Editing a nanobody against endoribonuclease L-PSP

The starting design is a 124-residue nanobody set against helices and loops of endoribonuclease L-PSP from Nitrobacteraceae. All structures and outcomes here are computed, and no affinity has been measured.

Target sequence: MSSQSAAAAGFSNAVEVRGPQRTLYIAGQVASFDDGRIPGNIEAQCHLIWDKIEKLLQDATMTLSDVVKTTVFLTSADDVDAFRRVRAQRLGDVKPASTLVVVSALVRPEFRVEIEAIASKAE

Starting nanobody: EVQLVESGGGLVRAGGSLRLSCAASLRTFSDNTVAAGWFRQDPGKEREFVAAIYGVFGTTSYPDSVKGRFTISKDNARNAVYLQMNNLKPEDTAVYYCAVSDYFSTGDEPYDYWGQGTQVTVSS

In silico complex, binder last:
Amino acid sequence: MSSQSAAAAGFSNAVEVRGPQRTLYIAGQVASFDDGRIPGNIEAQCHLIWDKIEKLLQDATMTLSDVVKTTVFLTSADDVDAFRRVRAQRLGDVKPASTLVVVSALVRPEFRVEIEAIASKAE
Amino acid sequence: EVQLVESGGGLVRAGGSLRLSCAASLRTFSDNTVAAGWFRQDPGKEREFVAAIYGVFGTTSYPDSVKGRFTISKDNARNAVYLQMNNLKPEDTAVYYCAVSDYFSTGDEPYDYWGQGTQVTVSS
């Protein structure tokens, strides 16, 4: 996939980071609220996960523009378009390097998506 | 059930500004709202996306036709969403609708609740 095709699809084929950096490793986020409720809708799950990632970035004095890599786990190929739509809505012009895979299950059957991320910000 | 009420429409000259407001008439939607948006429509045409704000941190999205001129914002304490429209043009004339989606509403539509609309008219 060319760099222009990857950008149109919402990610970069590569992201280079140079010089001294603070690096934040974000554990895989799943779509449960603190009270245990899980949205049934895949787009709602994606939005909740991006909220959790943004909270972690904010706590580290970073923003979504600092995200350089994501790894996305879906439980169904039917959810790829919905995931990409929400990613475009939330990330806008931010284009991290990205892996997207369909797996047989997540730790709870209600979870349809899990996203882990790496962020990096110049010192 | 959430009922949305738009206000702030009216007649304005080209180059002018308006601020639209959308308030929930009931106090139940704000913590469960995943997205809020503004759409516009002329009679006989399809509804056009104008602006959206997503999630707790308020990520915004705009089409090129309004980017830089329109700003969506929200006030969680007032359960309200706003659209600031600057440098208005005659082609912005339309009925403007606000819409919200809920984390737990699972219908097929991208937005679960719609307002009744407010008219914006921009004269030359």

Residues are numbered sequentially along each chain, without an antibody numbering scheme. The nanobody's CDR2 loop lies on the target's helices, where Val56 makes a backbone hydrogen bond to target Asp51. CDR3 reaches both a helix and a neighboring loop, while Val34 of CDR1 rests on target His47. Each design is built on and compared with the reference, the best design so far.

Problem: Binder Phe57, in CDR2, lies against the target's helical Glu54, Lys55 and Gln58. What happens with tyrosine in place of Phe57?

Solution: The design ranks about level, and the reference stays. Tyrosine keeps the same neighbors, probably because it keeps the ring. Binder Gly107 and Asp108 gain hydrogen bonds to target Asn41, without evident benefit.

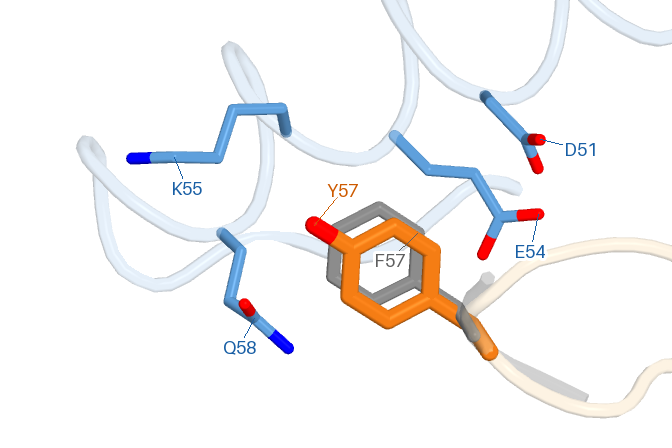
Tyrosine in place of Phe57 near target Glu54, Lys55 and Gln58, with the old side chain gray, the new one orange and target residues blue. Here and below, any dashes link polar atoms that lie close in one sampled model; the text goes by what most predictions agree on, which may be fewer bonds.

Problem: Binder Tyr54, in CDR2, touches target His47, Gln89 and Arg90. Tyr103, in CDR3, touches target Phe33, Ala44, His47 and Leu48 and hydrogen-bonds to Asp51. How do threonine in place of Tyr54 and proline in place of Tyr103 fare?

Solution: Predicted affinity falls sharply, and the complex cannot be modelled reliably. Losing both rings probably strips away much packing, though neither edit can be singled out.

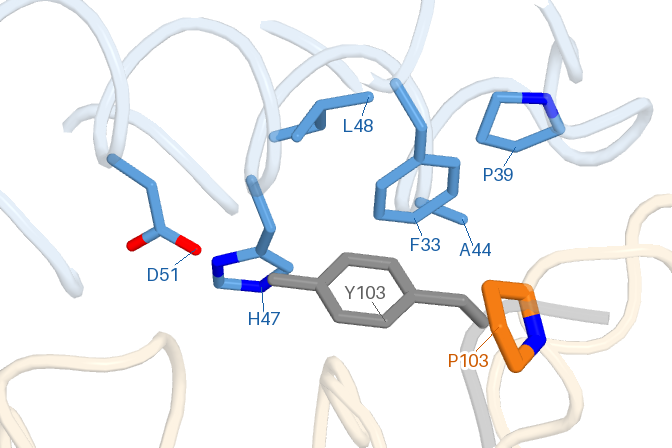
Proline in place of Tyr103, with target Phe33, Ala44, His47, Leu48 and Asp51.

Problem: What does leucine in place of Phe57 do against target Glu54, Lys55 and Gln58?

Solution: The design ranks lower, and its placement is uncertain. Leucine is hydrophobic but smaller and branched, so it may cover these long side chains less well than a flat ring.

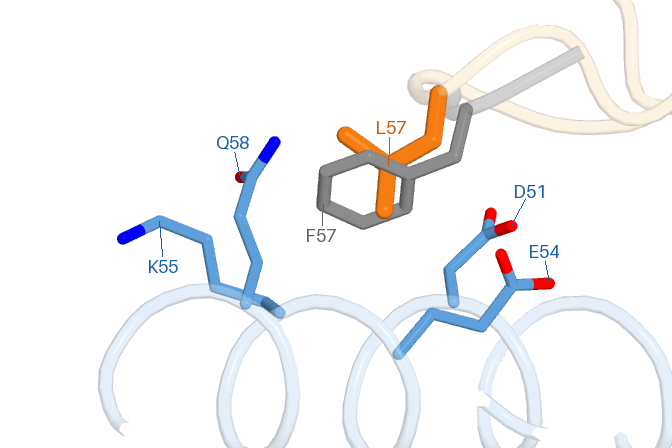
Leucine in place of Phe57, with target Glu54, Lys55 and Gln58.

Problem: Binder Val34 touches target His47, and Gly55 in CDR2 grazes target Asp51 and Arg90. What comes of methionine in place of Val34 with tryptophan in place of Gly55?

Solution: Computed binding is essentially unchanged, so the pair is not kept. The longer methionine reaches target Ala44 as well as His47, while tryptophan finds no lasting partner. Binder Phe57 gains contact with target Asp51, but Val56 loses its backbone hydrogen bond there.

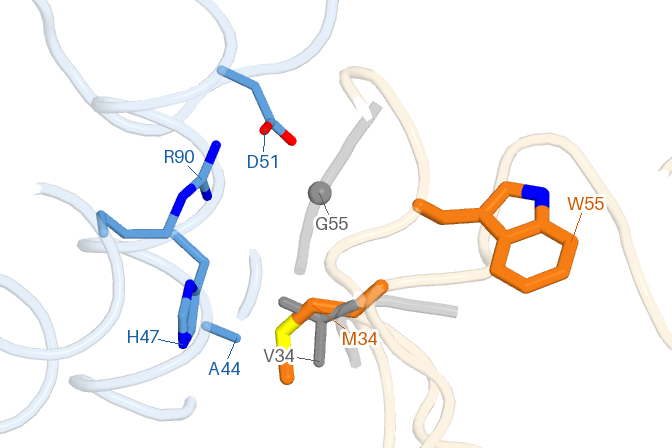
Methionine in place of Val34 and tryptophan in place of Gly55, with target Ala44, His47, Asp51 and Arg90.

Problem: What about tryptophan in place of Gly55 alone, at the edge of target Asp51 and Arg90?

Solution: The calculation disfavors it. Tryptophan again has no stable contact. Binder Phe57 reaches target Asp51, but Val56 loses its hydrogen bond and Thr59 leaves target Arg90. The bulk probably disturbs CDR2, a cost that Met34 may have offset in the previous design.

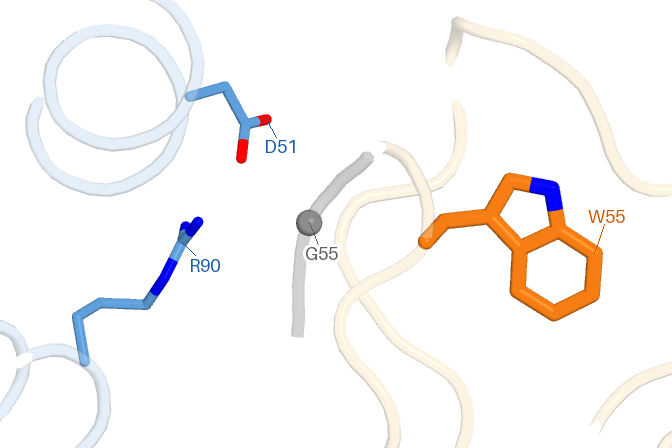
Tryptophan in place of Gly55, with target Asp51 and Arg90.

Problem: Binder Asn32, in CDR1, brushes target Arg37, and Phe104, in CDR3, rests on the target's loop residues Phe33, Arg37 and Pro39. What follows from glutamine in place of Asn32 and valine in place of Phe104?

Solution: Computed binding goes down steeply, with no dependable model of the complex. Valine may be too short to cover the loop, but the glutamine could also contribute.

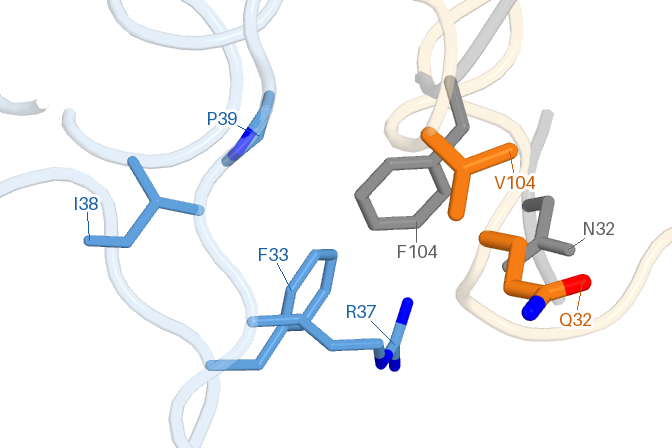
Valine in place of Phe104 and glutamine in place of Asn32, with target Phe33, Arg37, Ile38 and Pro39.

Problem: Phe57's target neighbors include acidic Glu54 and basic Lys55. How does lysine in place of Phe57 rank?

Solution: It ranks lower, and its position on the target is unresolved. Any attraction to Glu54 may be countered by Lys55. With tyrosine tolerated and leucine disfavored, the ring seems to be what matters.

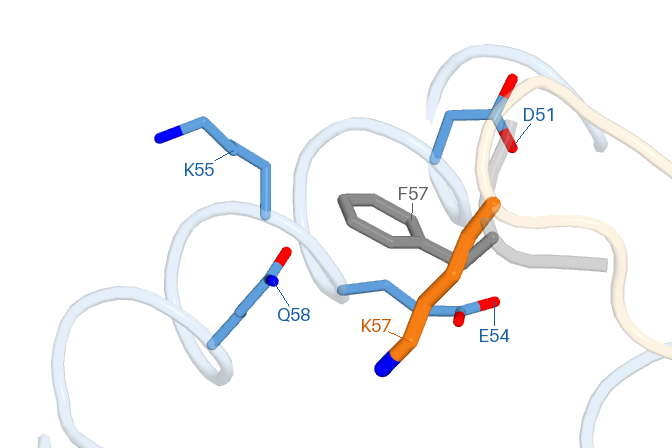
Lysine in place of Phe57, with target Asp51, Glu54, Lys55 and Gln58.

Problem: Binder Tyr54 meets target His47, Gln89 and Arg90, while Phe104 covers the target loop. What is the effect of glycine in place of Tyr54 and tyrosine in place of Phe104?

Solution: The pair is strongly disfavored by the calculation, which settles on no trustworthy arrangement. Removing a whole side chain is the more drastic edit, but the added hydroxyl at 104 is not tested separately.

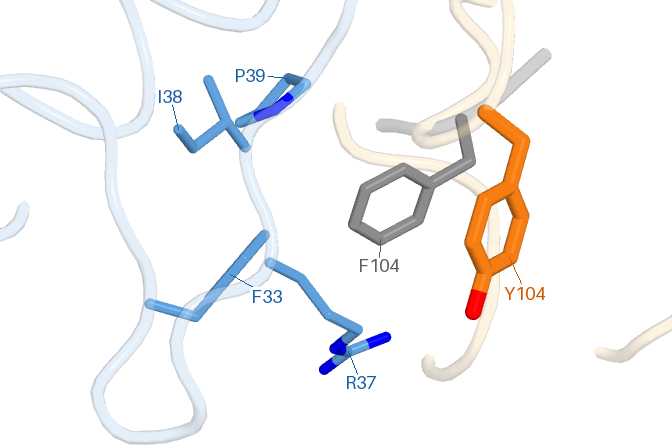
Tyrosine in place of Phe104, with target Phe33, Arg37, Ile38 and Pro39.

Problem: Binder Ser61, in CDR2, has no regular target contact, while Tyr103 sits among target Phe33, Ala44, His47 and Leu48 and bonds to Asp51. How do aspartate in place of Ser61 and tryptophan in place of Tyr103 fare?

Solution: Predicted affinity rises, and this design becomes the reference. Asp61 just brushes target Gln89, and Trp103 keeps the tyrosine's packing partners without the Asp51 bond. Binder Phe57 gains target Asp51, Phe104 gains Ile38, and Gly107 forms a backbone hydrogen bond to Asn41, while Thr59 loses its bond to Glu54. The larger ring may fill this mostly nonpolar site better, though this design cannot divide the credit.

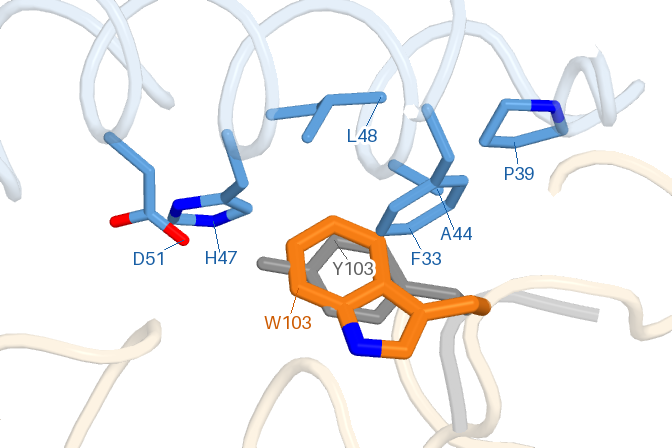
Tryptophan in place of Tyr103, with target Phe33, Ala44, His47, Leu48 and Asp51.

Problem: Binder Trp103 spans target Phe33, Ala44, His47 and Leu48. What happens with leucine in place of Trp103?

Solution: Computed binding goes down. Leucine touches target Phe33 and Pro39 but none of the helical partners, so it appears too small to bridge loop and helix.

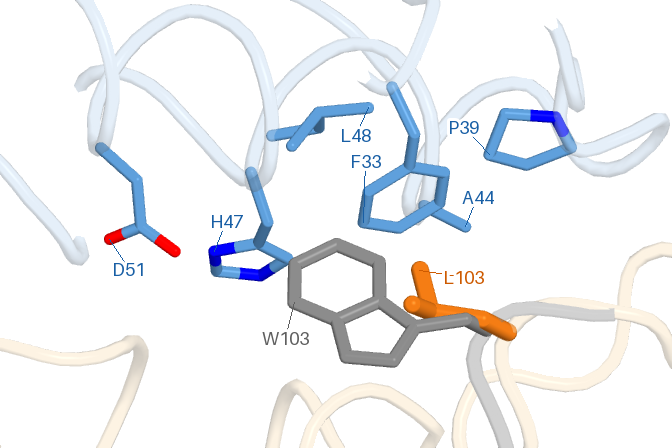
Leucine in place of Trp103, with target Phe33, Pro39, Ala44, His47 and Leu48.

Problem: At that same site between target Phe33 and the helix, what does arginine in place of Trp103 do?

Solution: The design ranks far lower and cannot be placed with confidence. Arginine is long, but its charge probably suits these largely nonpolar surroundings poorly, even with target Asp51 nearby.

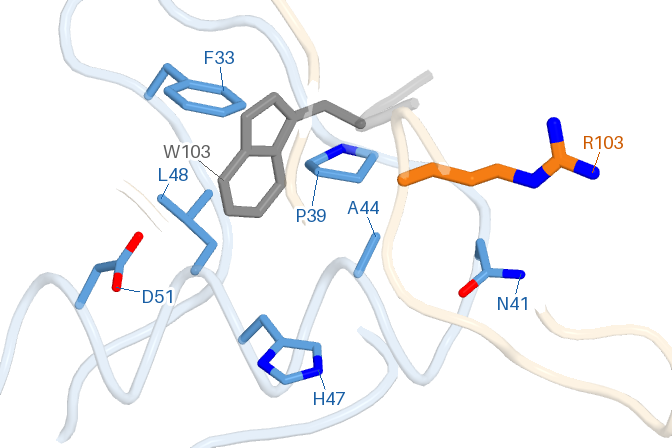
Arginine in place of Trp103, laid onto the earlier design's pose, with target Phe33, Ala44, His47, Leu48 and Asp51.

Problem: Binder Tyr54 touches target His47 and Arg90 and now hydrogen-bonds to Gln89, while Phe57 lies along target Asp51, Glu54 and Lys55. What comes of lysine in place of Tyr54 and glutamine in place of Phe57?

Solution: Predicted affinity falls a long way, and the binding geometry becomes uncertain. Flexible polar chains probably cannot replace the rings' broad surfaces, although each edit's share is unknown.

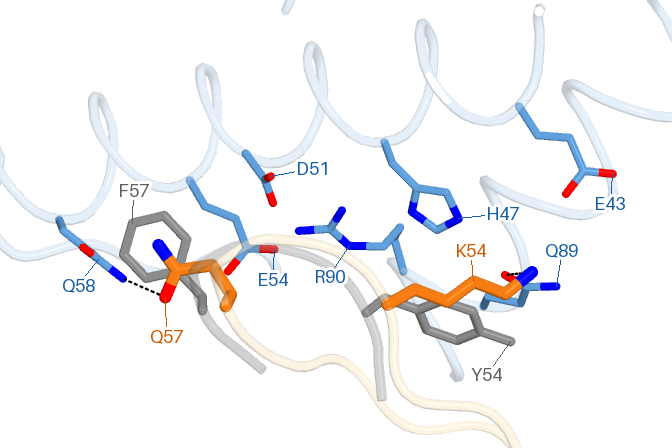
Lysine in place of Tyr54 and glutamine in place of Phe57, with target His47, Asp51, Glu54, Gln89 and Arg90.

Problem: Binder Tyr54 bonds to target Gln89, which Asp61 only grazes. How do tryptophan in place of Tyr54 and arginine in place of Asp61 rank?

Solution: Together they rank lower. Trp54 keeps target His47 and Gln89 but loses Arg90 and the hydrogen bond. Arg61 bonds to the backbone of target Gln89, and binder Phe104 loses target Ile38. The losses seem to outweigh the new bond, but either edit could be responsible.

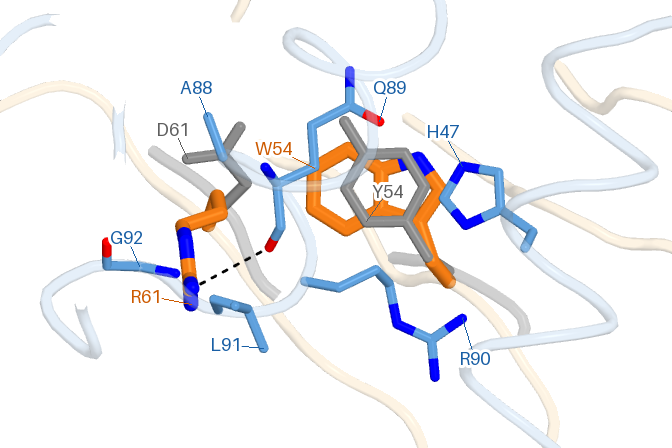
Tryptophan in place of Tyr54 and arginine in place of Asp61, with target His47, Gln89 and Arg90.

Problem: Binder Ser101, in CDR3, makes no persistent contact with the target. What follows from lysine in place of Ser101?

Solution: Computed binding goes up markedly, making this the new reference. Lysine reaches target Asn41 and Glu43, where its positive charge plausibly complements the glutamate. Target Asn41 loses its bond to binder Gly107 but gains hydrogen bonds to the Trp103 backbone and to Ser105, suggesting a better seated CDR3.

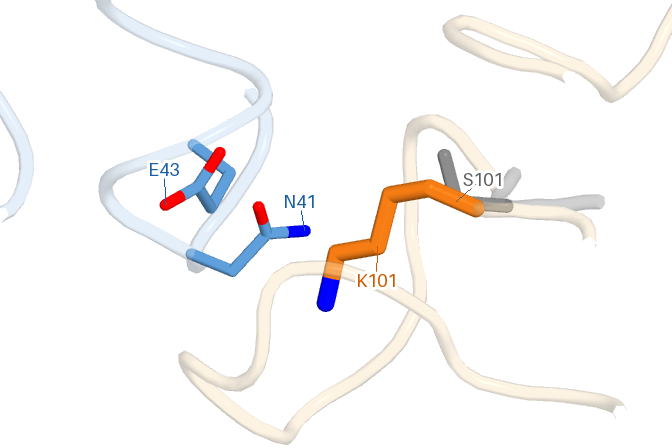
Lysine in place of Ser101, with target Asn41 and Glu43.

Problem: Binder Asp108, in CDR3, touches target Ile42, hydrogen-bonds to its backbone and forms a salt bridge with Arg112, though it also lies near the like-charged Asp79. What is the effect of tyrosine in place of Asp108?

Solution: The calculation strongly disfavors it. Tyrosine holds no steady contact, binder Lys101 and Pro110 leave target Glu43, and Trp103 loses its bond to Asn41. The aspartate probably anchors this stretch of CDR3, outweighing any repulsion from Asp79.

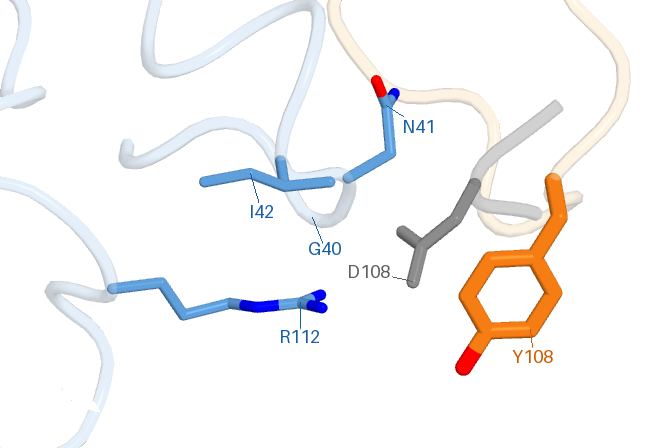
Tyrosine in place of Asp108, with target Asn41, Ile42 and Arg112.

Problem: Binder Thr59, in CDR2, skims target Glu54, Gln89 and Arg90, and Pro110, in CDR3, rests on target Glu43. What happens with tyrosine in place of Thr59 and histidine in place of Pro110?

Solution: Predicted affinity falls heavily, and no credible complex emerges. Crowding at 59 or the loss of proline's rigidity could be the cause, but the contacts do not say which.

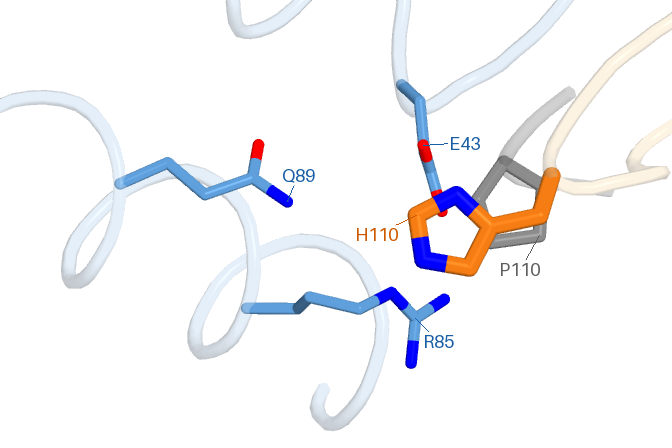
Histidine in place of Pro110, with target Glu43, Arg85 and Gln89.

Problem: Binder Gly107, in CDR3, now only brushes target Asn41. What does proline in place of Gly107 do?

Solution: The ranking hardly moves, and the reference stands. Proline brushes Asn41 too, while binder Lys101 loses contact with target Glu43. The loop seems to tolerate stiffening here, and that contact alone may not explain the lysine's benefit.

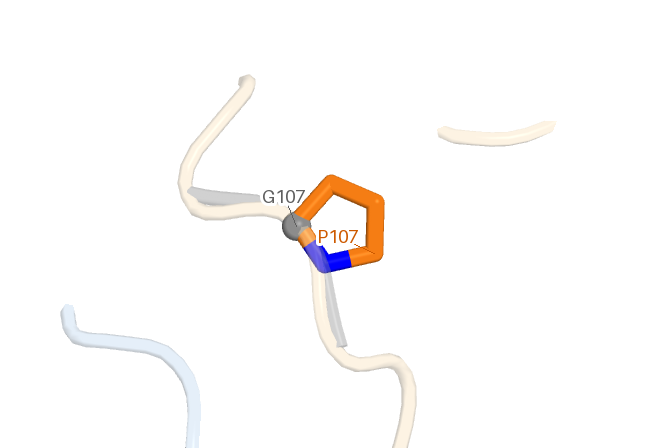
Proline in place of Gly107, with no target residue close enough to be drawn.

Problem: Binder Trp103 covers target Phe33, Ala44, His47 and Leu48, and its backbone bonds to Asn41. How does tyrosine in place of Trp103, the starting residue, fare here?

Solution: It ranks lower. Tyrosine retains target Phe33 and the Asn41 bond but loses the helix, even as binder Val34 gains target Ala44 and Asp102 gains a backbone bond to Asn41. This single edit supports a benefit from tryptophan itself, probably through its broader ring.

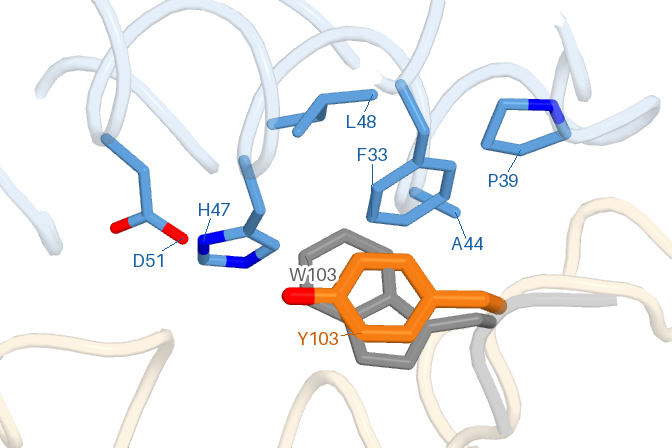
Tyrosine in place of Trp103, with target Phe33, Ala44, His47, Leu48 and Asp51.

The best design overall carries aspartate in place of Ser61, lysine in place of Ser101 and tryptophan in place of Tyr103. It ranks far higher than the start, and its interface is predicted with confidence.

Final nanobody: EVQLVESGGGLVRAGGSLRLSCAASLRTFSDNTVAAGWFRQDPGKEREFVAAIYGVFGTTDYPDSVKGRFTISKDNARNAVYLQMNNLKPEDTAVYYCAVKDWFSTGDEPYDYWGQGTQVTVSS

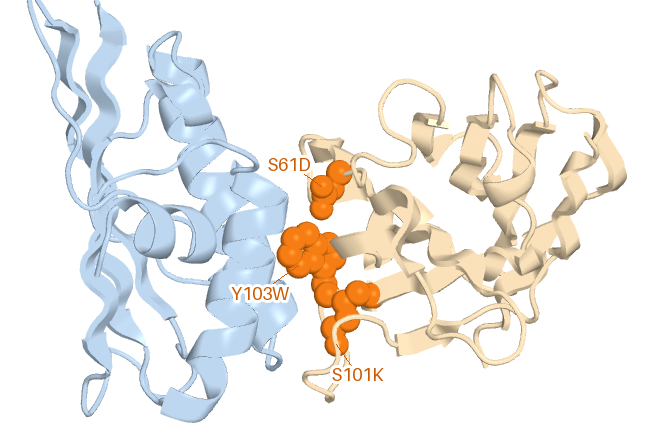
The whole final complex, with the target pale blue, the binder pale orange and the side chains that differ from the start as orange spheres.

Against this target, the predictions favor aromatic packing supported by well placed charges. They prefer tryptophan at binder position 103, bridging target Phe33 and the helix at Ala44, His47 and Leu48, and phenylalanine or tyrosine at 57, along target Glu54, Lys55 and Gln58. Binder Tyr54 against target His47, Gln89 and Arg90, and Phe104 on the Phe33 to Pro39 loop, also look worth keeping, though they are changed only in paired edits. Lysine is favored at binder position 101, near target Asn41 and Glu43, and aspartate at 108, by target Ile42 and Arg112. The separate value of binder Asp61 remains unknown.

The predictions advise against smaller or positively charged replacements at binder positions 57 and 103, tryptophan alone at 55, and giving up the salt bridge at 108. They favor keeping the hydrogen bonds from binder Val56 to target Asp51 and from CDR3 to target Asn41.